# Designing a nanobody against a halobacterial nucleic acid-binding protein

The target is a nucleic acid-binding protein from Halobacteria, or possibly one domain of it.

Target sequence: MSDAHREFLDAVEFSDPRYLCCPAGHGSLPPRSVCPVCGATDLTERPLSREGEIVTYTRTNVSMPAFAEDTPYVTAIADFGPVQLTGQIGGDDEGVTIGTTVTPDVARTETDGERVLVFRPV

The binder is a nanobody of 124 residues, with binding loops CDR1, CDR2 and CDR3.

Starting sequence: QVQLQESGGGLVQAGGSLRLSCAASGRTLSDYAMGWFRQAPGKEREFVAAIGRGGGATYDADSVKGRFAISRDNAKNTVYLQMNSLKPEDTAVYYCAAGRALGRGGSAEDYDYWGQGTQVTVSS

The predicted pose of the binder on its target:
């Protein structure tokens, strides 16, 4: 797990996740030294929106033996405005649709106890 | 709605150890980030340590780094502060606090619920 990824998950646990924003308003997460859209180097840290919206999702019903305890699950992309994030749906995922409002949180996988980003429906 | 109660304070000689506990009732602590603060007589309340909701993230004040360790046991609805290598300047009332929407984890105004405090006195 990279230092930047660990730092992001730490910030989620404290309800203060951040992203880098260029002067033109393009966001990047994970953080980059230059804006991946326009190449600007004058980047500032901004708080991530407290809520995001699901823009796409996939249900995974088939598990490999090494990951059997982690399935089935729903993986989603959530739109937080300047950035989109990928994570799993945490908690009840039966009602998830495009447009569902979510908050980010951290959970641990059952297989190896690693921290992962989850989205909890509001 | 959360009631917090600290325990484990007392008198200890410099170089000694104490473990503070903070038990919660009313609601589970699993939705809260938790912190410890302390206040010596005549001084402002100061941050000691904070721990994130899942227990995977901690922050420590520089004055206690390497000596104190915050931890939590969500199944017991309890937060701990292990204090080692105690110094006379650690003498204070220690407060447990809980908050749902903390910023960078050090500001007292981010915490919604506070315990009554437990006295720690470190003699030279």
């Amino acid at each position: 797990m990279s230092d930047a990824h660990r730092e992001f998950l730490d910030a989620v646990e404290f309800s203060d996740p951040r992203y880098l924003c260029c002067p033109a308003g393009h966001g990047s997460l994970p953080p980059r030294s230059v804006c991946p859209v326009c190449g600007a180097t004058d980047l500032t840290e901004r708080p991530l929106s407290r809520e995001g919206e699901i823009v796409t999702y996939t249900r995974t019903n088939v598990s490999m033996p090494a990951f059997a305890e982690d399935t089935p699950y729903v993986t989603a992309i959530a739109d937080f405005g300047p950035v989109q994030l990928t994570g799993q749906i945490g908690g009840d995922d039966e009602g998830v649709t495009i447009g569902t409002t979510v908050t980010p949180d951290v959970a641990r996988t059952e297989t190896d106890g690693e921290r992962v980003l989850v989205f909890r429906p509001v | 709605q959360v009631q917090l109660q600290e325990s484990g304070g007392g008198l200890v000689q410099a170089g000694g150890s104490l473990r503070l506990s903070c038990a919660a009732s009313g609601r589970t602590l699993s939705d809260y980030a938790m912190g410890w603060f302390r206040q010596a007589p005549g001084k402002e309340r100061e941050f000691v340590a904070a721990i994130g909701r899942g227990g995977g993230a901690t922050y420590d004040a520089d004055s206690v780094k390497g000596r104190f360790a915050i931890s939590r046991d969500n199944a017991k609805n309890t937060v701990y502060l292990q204090m080692n290598s105690l110094k006379p300047e650690d003498t204070a009332v220690y407060y447990c606090a809980a908050g749902r929407a903390l910023g960078r984890g050090g500001s007292a105004e981010d915490y919604d619920y506070w315990g009554q405090g437990t006295q720690v006195t470190v003699s030279s």

Numbering runs sequentially along each chain and follows no antibody scheme. The target's site includes helical residues D10, V12, E13 and F14, loop residues S15, D16 and R50, and strand residues P104, D105 and R120.

All structures and binding effects described here are computed, not measured. Each candidate mutates the baseline, the best design so far, and is compared with it.

## 1. Y59F and G103L

Binder Y59 in CDR2 rests against target F14, while G103 in CDR3 grazes target F14 and D16. Mutating both is expected to hurt, and no reliable binding pose emerges. Leucine may crowd the interface or restrict a flexible loop, but the loss of the tyrosine hydroxyl could also matter.

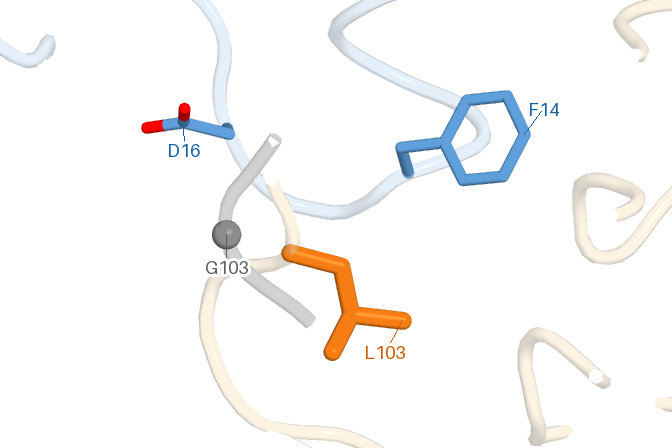
G103L beside target F14 and D16, with the old side chain gray, the new one orange and target residues blue. Throughout, dashed lines are the polar contacts of just the one model drawn; some don't hold up in repeat predictions, and the text doesn't count them.

## 2. G52D and R104G

Binder G52 in CDR2 lies lightly against target E13 and F14, and binder R104 in CDR3 brushes target D16. Predicted affinity falls sharply, with no dependable pose. Both mutations make the binder more negative near acidic target residues, a plausible cause, although aspartate may also simply not fit.

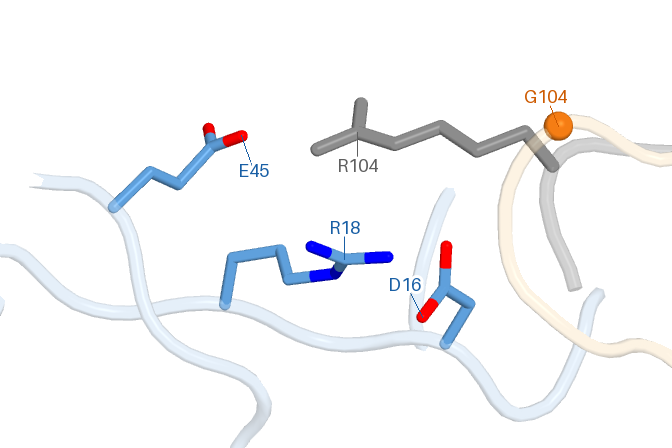
R104G, laid onto the earlier design's pose, with target D16, R18 and E45.

## 3. A33P and A101T

Binder A33 in CDR1 contacts target F14, and A101 in CDR3 only skims target S15 and R50. The pair ranks better and becomes the baseline.

P33 keeps the F14 contact. T101 hydrogen-bonds to the target's S15 backbone and R50 and lies against D16, while binder L102 gains a backbone-to-backbone hydrogen bond with F14. Threonine's small polar side chain seems suited to this polar patch, though proline may contribute by stiffening CDR1.

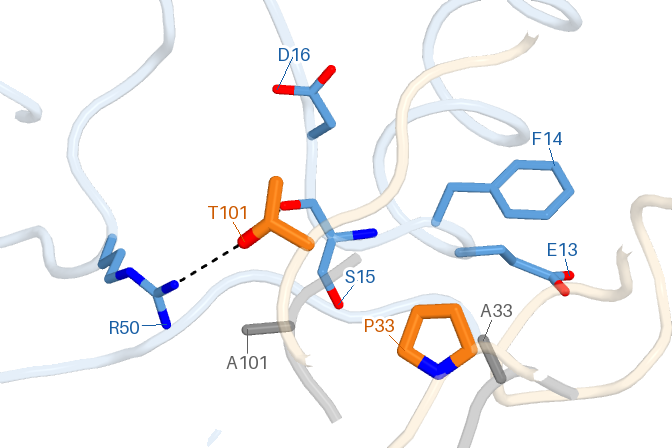
A101T and A33P with target E13, F14, S15, D16 and R50.

## 4. G52S and T101Y

Binder G52 sits at the edge of target E13 and F14, and T101 bonds to target S15 and R50. The calculation strongly disfavors this candidate and cannot place it with confidence. Both mutations add bulk, so either could disturb a close fit.

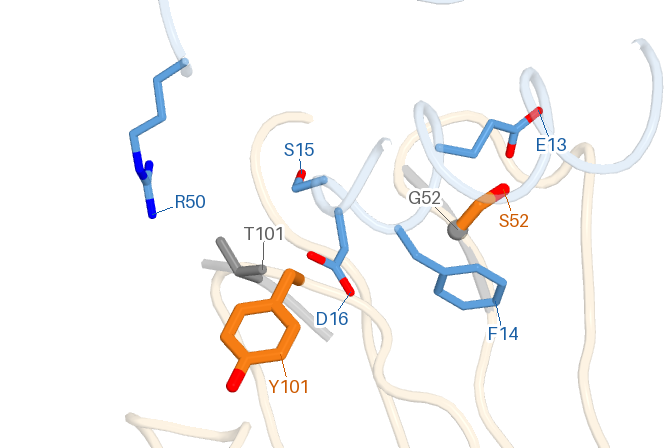
T101Y and G52S, laid onto the earlier design's pose, with target E13, F14, S15, D16 and R50.

## 5. A57S and T101Y

Binder A57 in CDR2 nestles against target D10, E13 and F14, with its backbone bonded to E13, while T101 engages target S15, D16 and R50. This combination ranks far worse, again without a trustworthy pose. Sharing T101Y with candidate 4 casts suspicion on the tyrosine without clearing either serine.

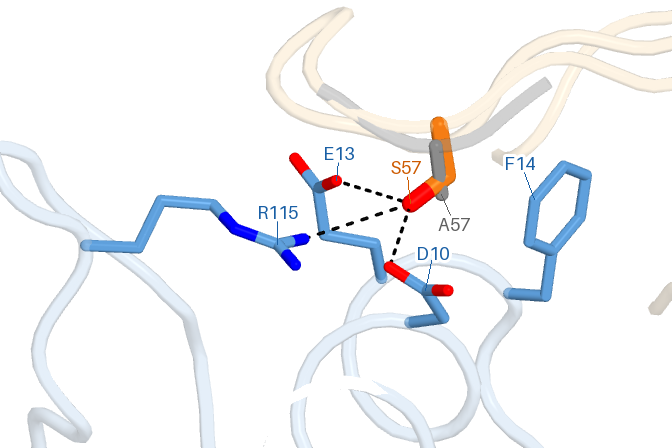
A57S with target D10, E13, F14 and R115.

## 6. R100F

Binder R100 in CDR3 hydrogen-bonds through its backbone to target S15. Phenylalanine here is predicted to be severely damaging.

F100 makes no stable target contact, and neighboring T101 loses its hold on S15, D16 and R50. Since phenylalanine has the same backbone groups, the arginine side chain probably matters indirectly, perhaps by supporting the loop's shape.

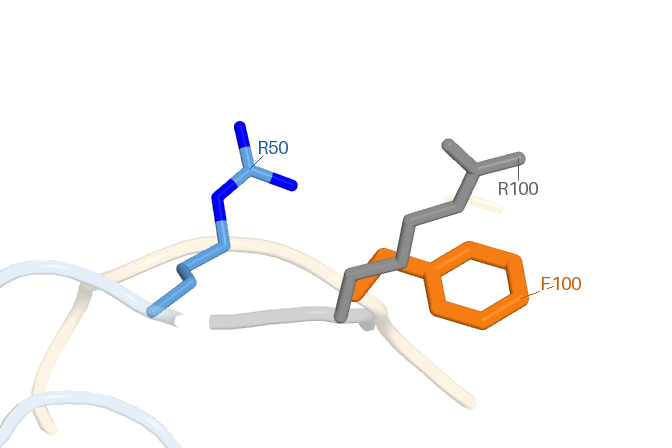
R100F with target R50.

## 7. L102V

Binder L102 in CDR3 meets target F14 through both packing and a backbone-to-backbone hydrogen bond. With valine, predicted affinity rises, and the mutation joins the baseline.

V102 keeps both interactions, so the contacts do not explain the gain. A shorter, beta-branched side chain may fit more neatly or steady the backbone.

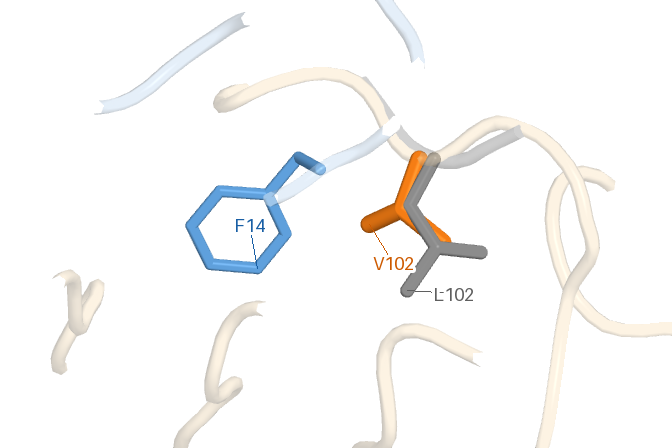
L102V with target F14.

## 8. A57G and T101Y

Binder A57 lies against target D10, E13 and F14, and T101 links to target S15, D16 and R50. Changing both is expected to hurt greatly.

G57 retains the backbone bond to E13 but loses the packing. Y101 leans on S15 and R50 without threonine's hydrogen bonds. Binder G55 and V102 also lose their backbone bonds, to E13 and F14 respectively. Tyrosine seems too large to place its hydroxyl where threonine does, though it is never tested alone.

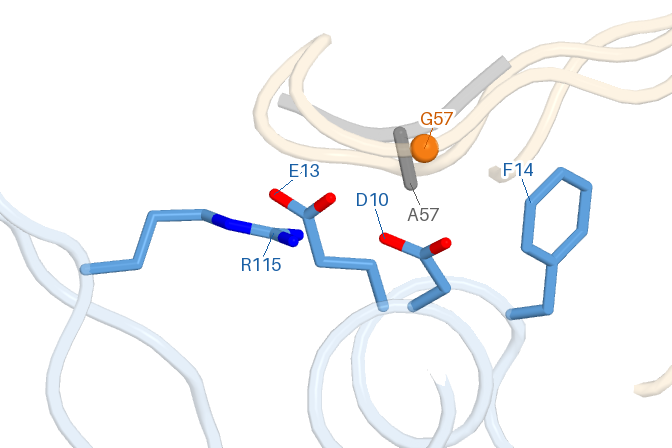
A57G with target D10, E13, F14 and R115.

## 9. G52T and G54A

In CDR2, binder G52 grazes target E13 and F14, and the backbone of G54 bonds to E13. Predicted affinity drops steeply, and the binding position is uncertain. Every replacement of G52 so far accompanies a large loss, suggesting little room for a side chain, but each has a partner mutation.

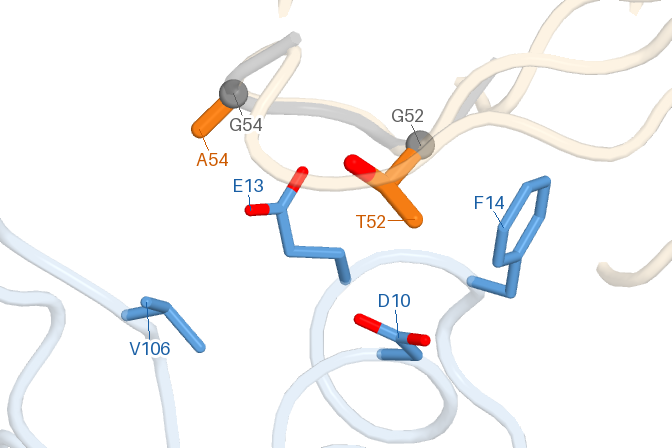
G52T and G54A, laid onto the earlier design's pose, with target D10, E13, F14 and V106.

## 10. G52S and G54F

The same binder glycines, both next to target E13, now become serine and phenylalanine. The candidate ranks far worse and yields no convincing pose. The recurring G52 change could account for this, so little can be concluded about position 54.

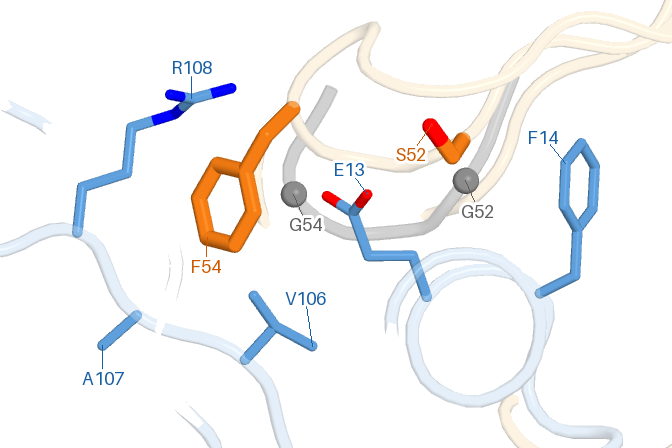
G54F and G52S with target E13, F14, V106, A107 and R108.

## 11. A57F

Binder A57 tucks its methyl group against target D10, E13 and F14. Phenylalanine is heavily disfavored by the calculation, which finds no settled pose. This single mutation isolates the position: the ring is probably too bulky, pushing CDR2 away from the helix it hydrogen-bonds to.

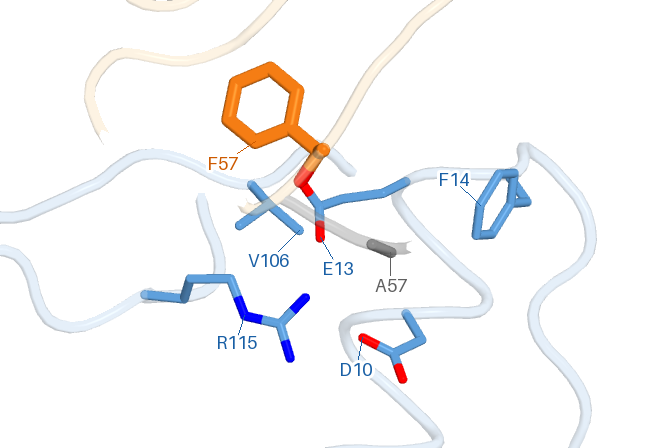
A57F with target D10, E13, F14, V106 and R115.

## 12. A50Y and I51V

In CDR2, binder A50 sits against target F14, which I51 only brushes. These mutations are predicted to be very damaging, leaving the pose unresolved. Tyrosine may fill the space F14 needs, although a cost from shortening I51 cannot be excluded.

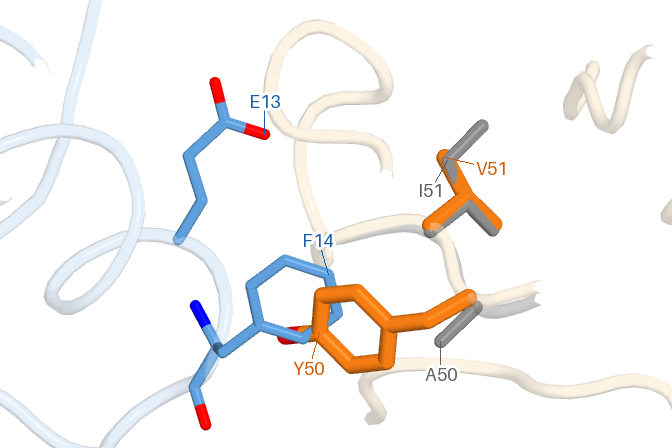
A50Y and I51V, laid onto the earlier design's pose, with target E13 and F14.

## 13. A57L and Y59L

Binder A57 and Y59 both contact target F14, and A57 also meets D10 and E13. Two leucines here are expected to hurt badly, and no credible pose results. Crowding at position 57 would agree with candidate 11, while the effect of Y59L remains unknown.

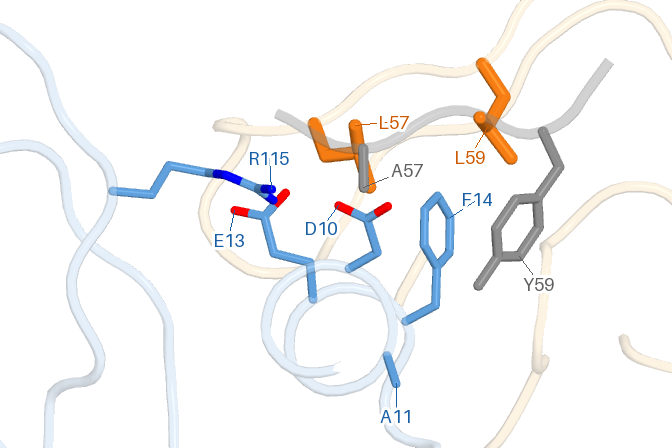
A57L and Y59L with target D10, A11, E13, F14 and R115.

## 14. G54R and Y59I

Binder G54 bonds through its backbone to target E13, and Y59 rests on target F14. The calculation favors this pair, which becomes the baseline.

R54 keeps the backbone bond, lies along E13 and forms a salt bridge with target D105, despite coming near the like charge of target R120. I59 still contacts F14, and binder R53 gains a hydrogen bond to the target's P104 backbone. Charge pairing is a likely benefit, but the two mutations cannot be credited separately. Position 54 can evidently hold a side chain, adding to the suspicion on G52 in candidates 9 and 10.

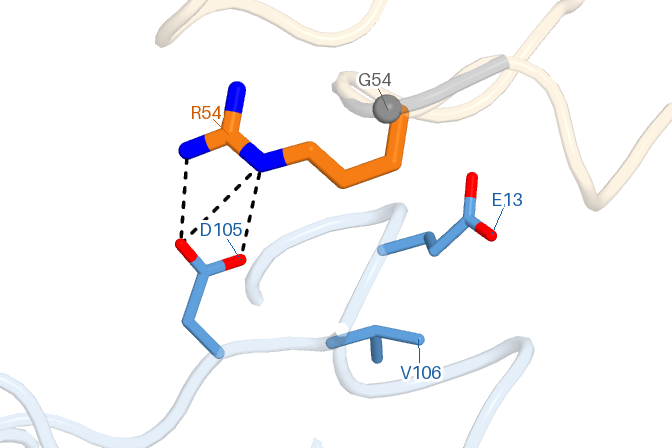
G54R with target E13, D105 and V106.

## 15. A50L and I51K

Binder A50 touches target F14, with I51 at the fringe of that contact. Predicted affinity falls a long way, and the complex has no reliable pose. As in candidate 12, a larger residue at 50 may crowd F14. Lysine could also destabilize the binder, since position 51 usually faces a nanobody's core.

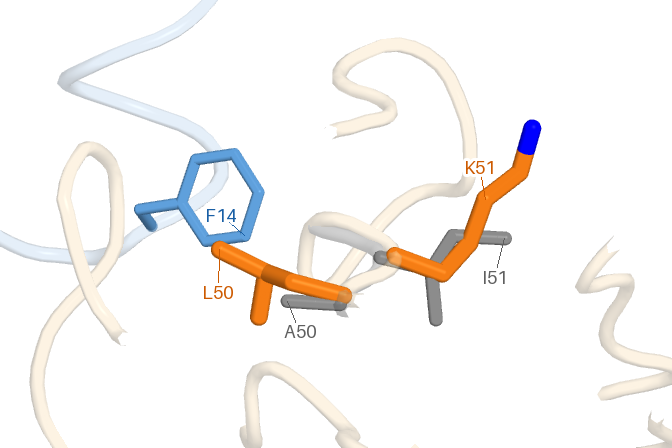
A50L and I51K, laid onto the earlier design's pose, with target F14.

## What this target asks of a binder

The best design is candidate 14, carrying A33P, G54R, Y59I, A101T and L102V. It ranks far better than the start, and its interface is predicted with confidence.

Final sequence: QVQLQESGGGLVQAGGSLRLSCAASGRTLSDYPMGWFRQAPGKEREFVAAIGRRGGATIDADSVKGRFAISRDNAKNTVYLQMNSLKPEDTAVYYCAAGRTVGRGGSAEDYDYWGQGTQVTVSS

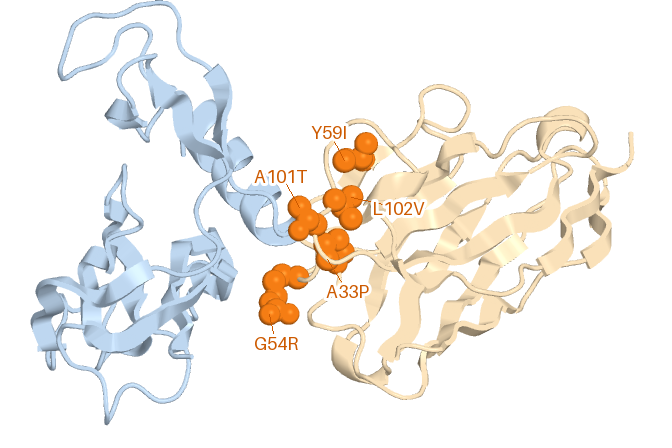
The whole final complex, with the target pale blue, the binder pale orange and side chains that differ from the start as orange spheres.

The predictions favor surrounding target F14 with small or medium nonpolar side chains: binder P33, A50, A57, I59 and V102. Target E13 takes backbone hydrogen bonds from binder residues 53 to 57, so the shape of CDR2 appears essential. Arginines at binder 53 and 54 pair with target D105, and R53 also bonds to target V12, S15 and P104. In CDR3, the favored arrangement keeps R100 and places a small hydrogen-bonding residue, threonine, at 101, facing target S15, D16 and R50.

The clearest changes to avoid are phenylalanine at binder 57 or 100, each predicted to be severely damaging alone. Evidence from paired mutations also argues, less firmly, against replacing G52, enlarging A50, putting tyrosine at 101 or making the binder more negative near this site's acidic residues.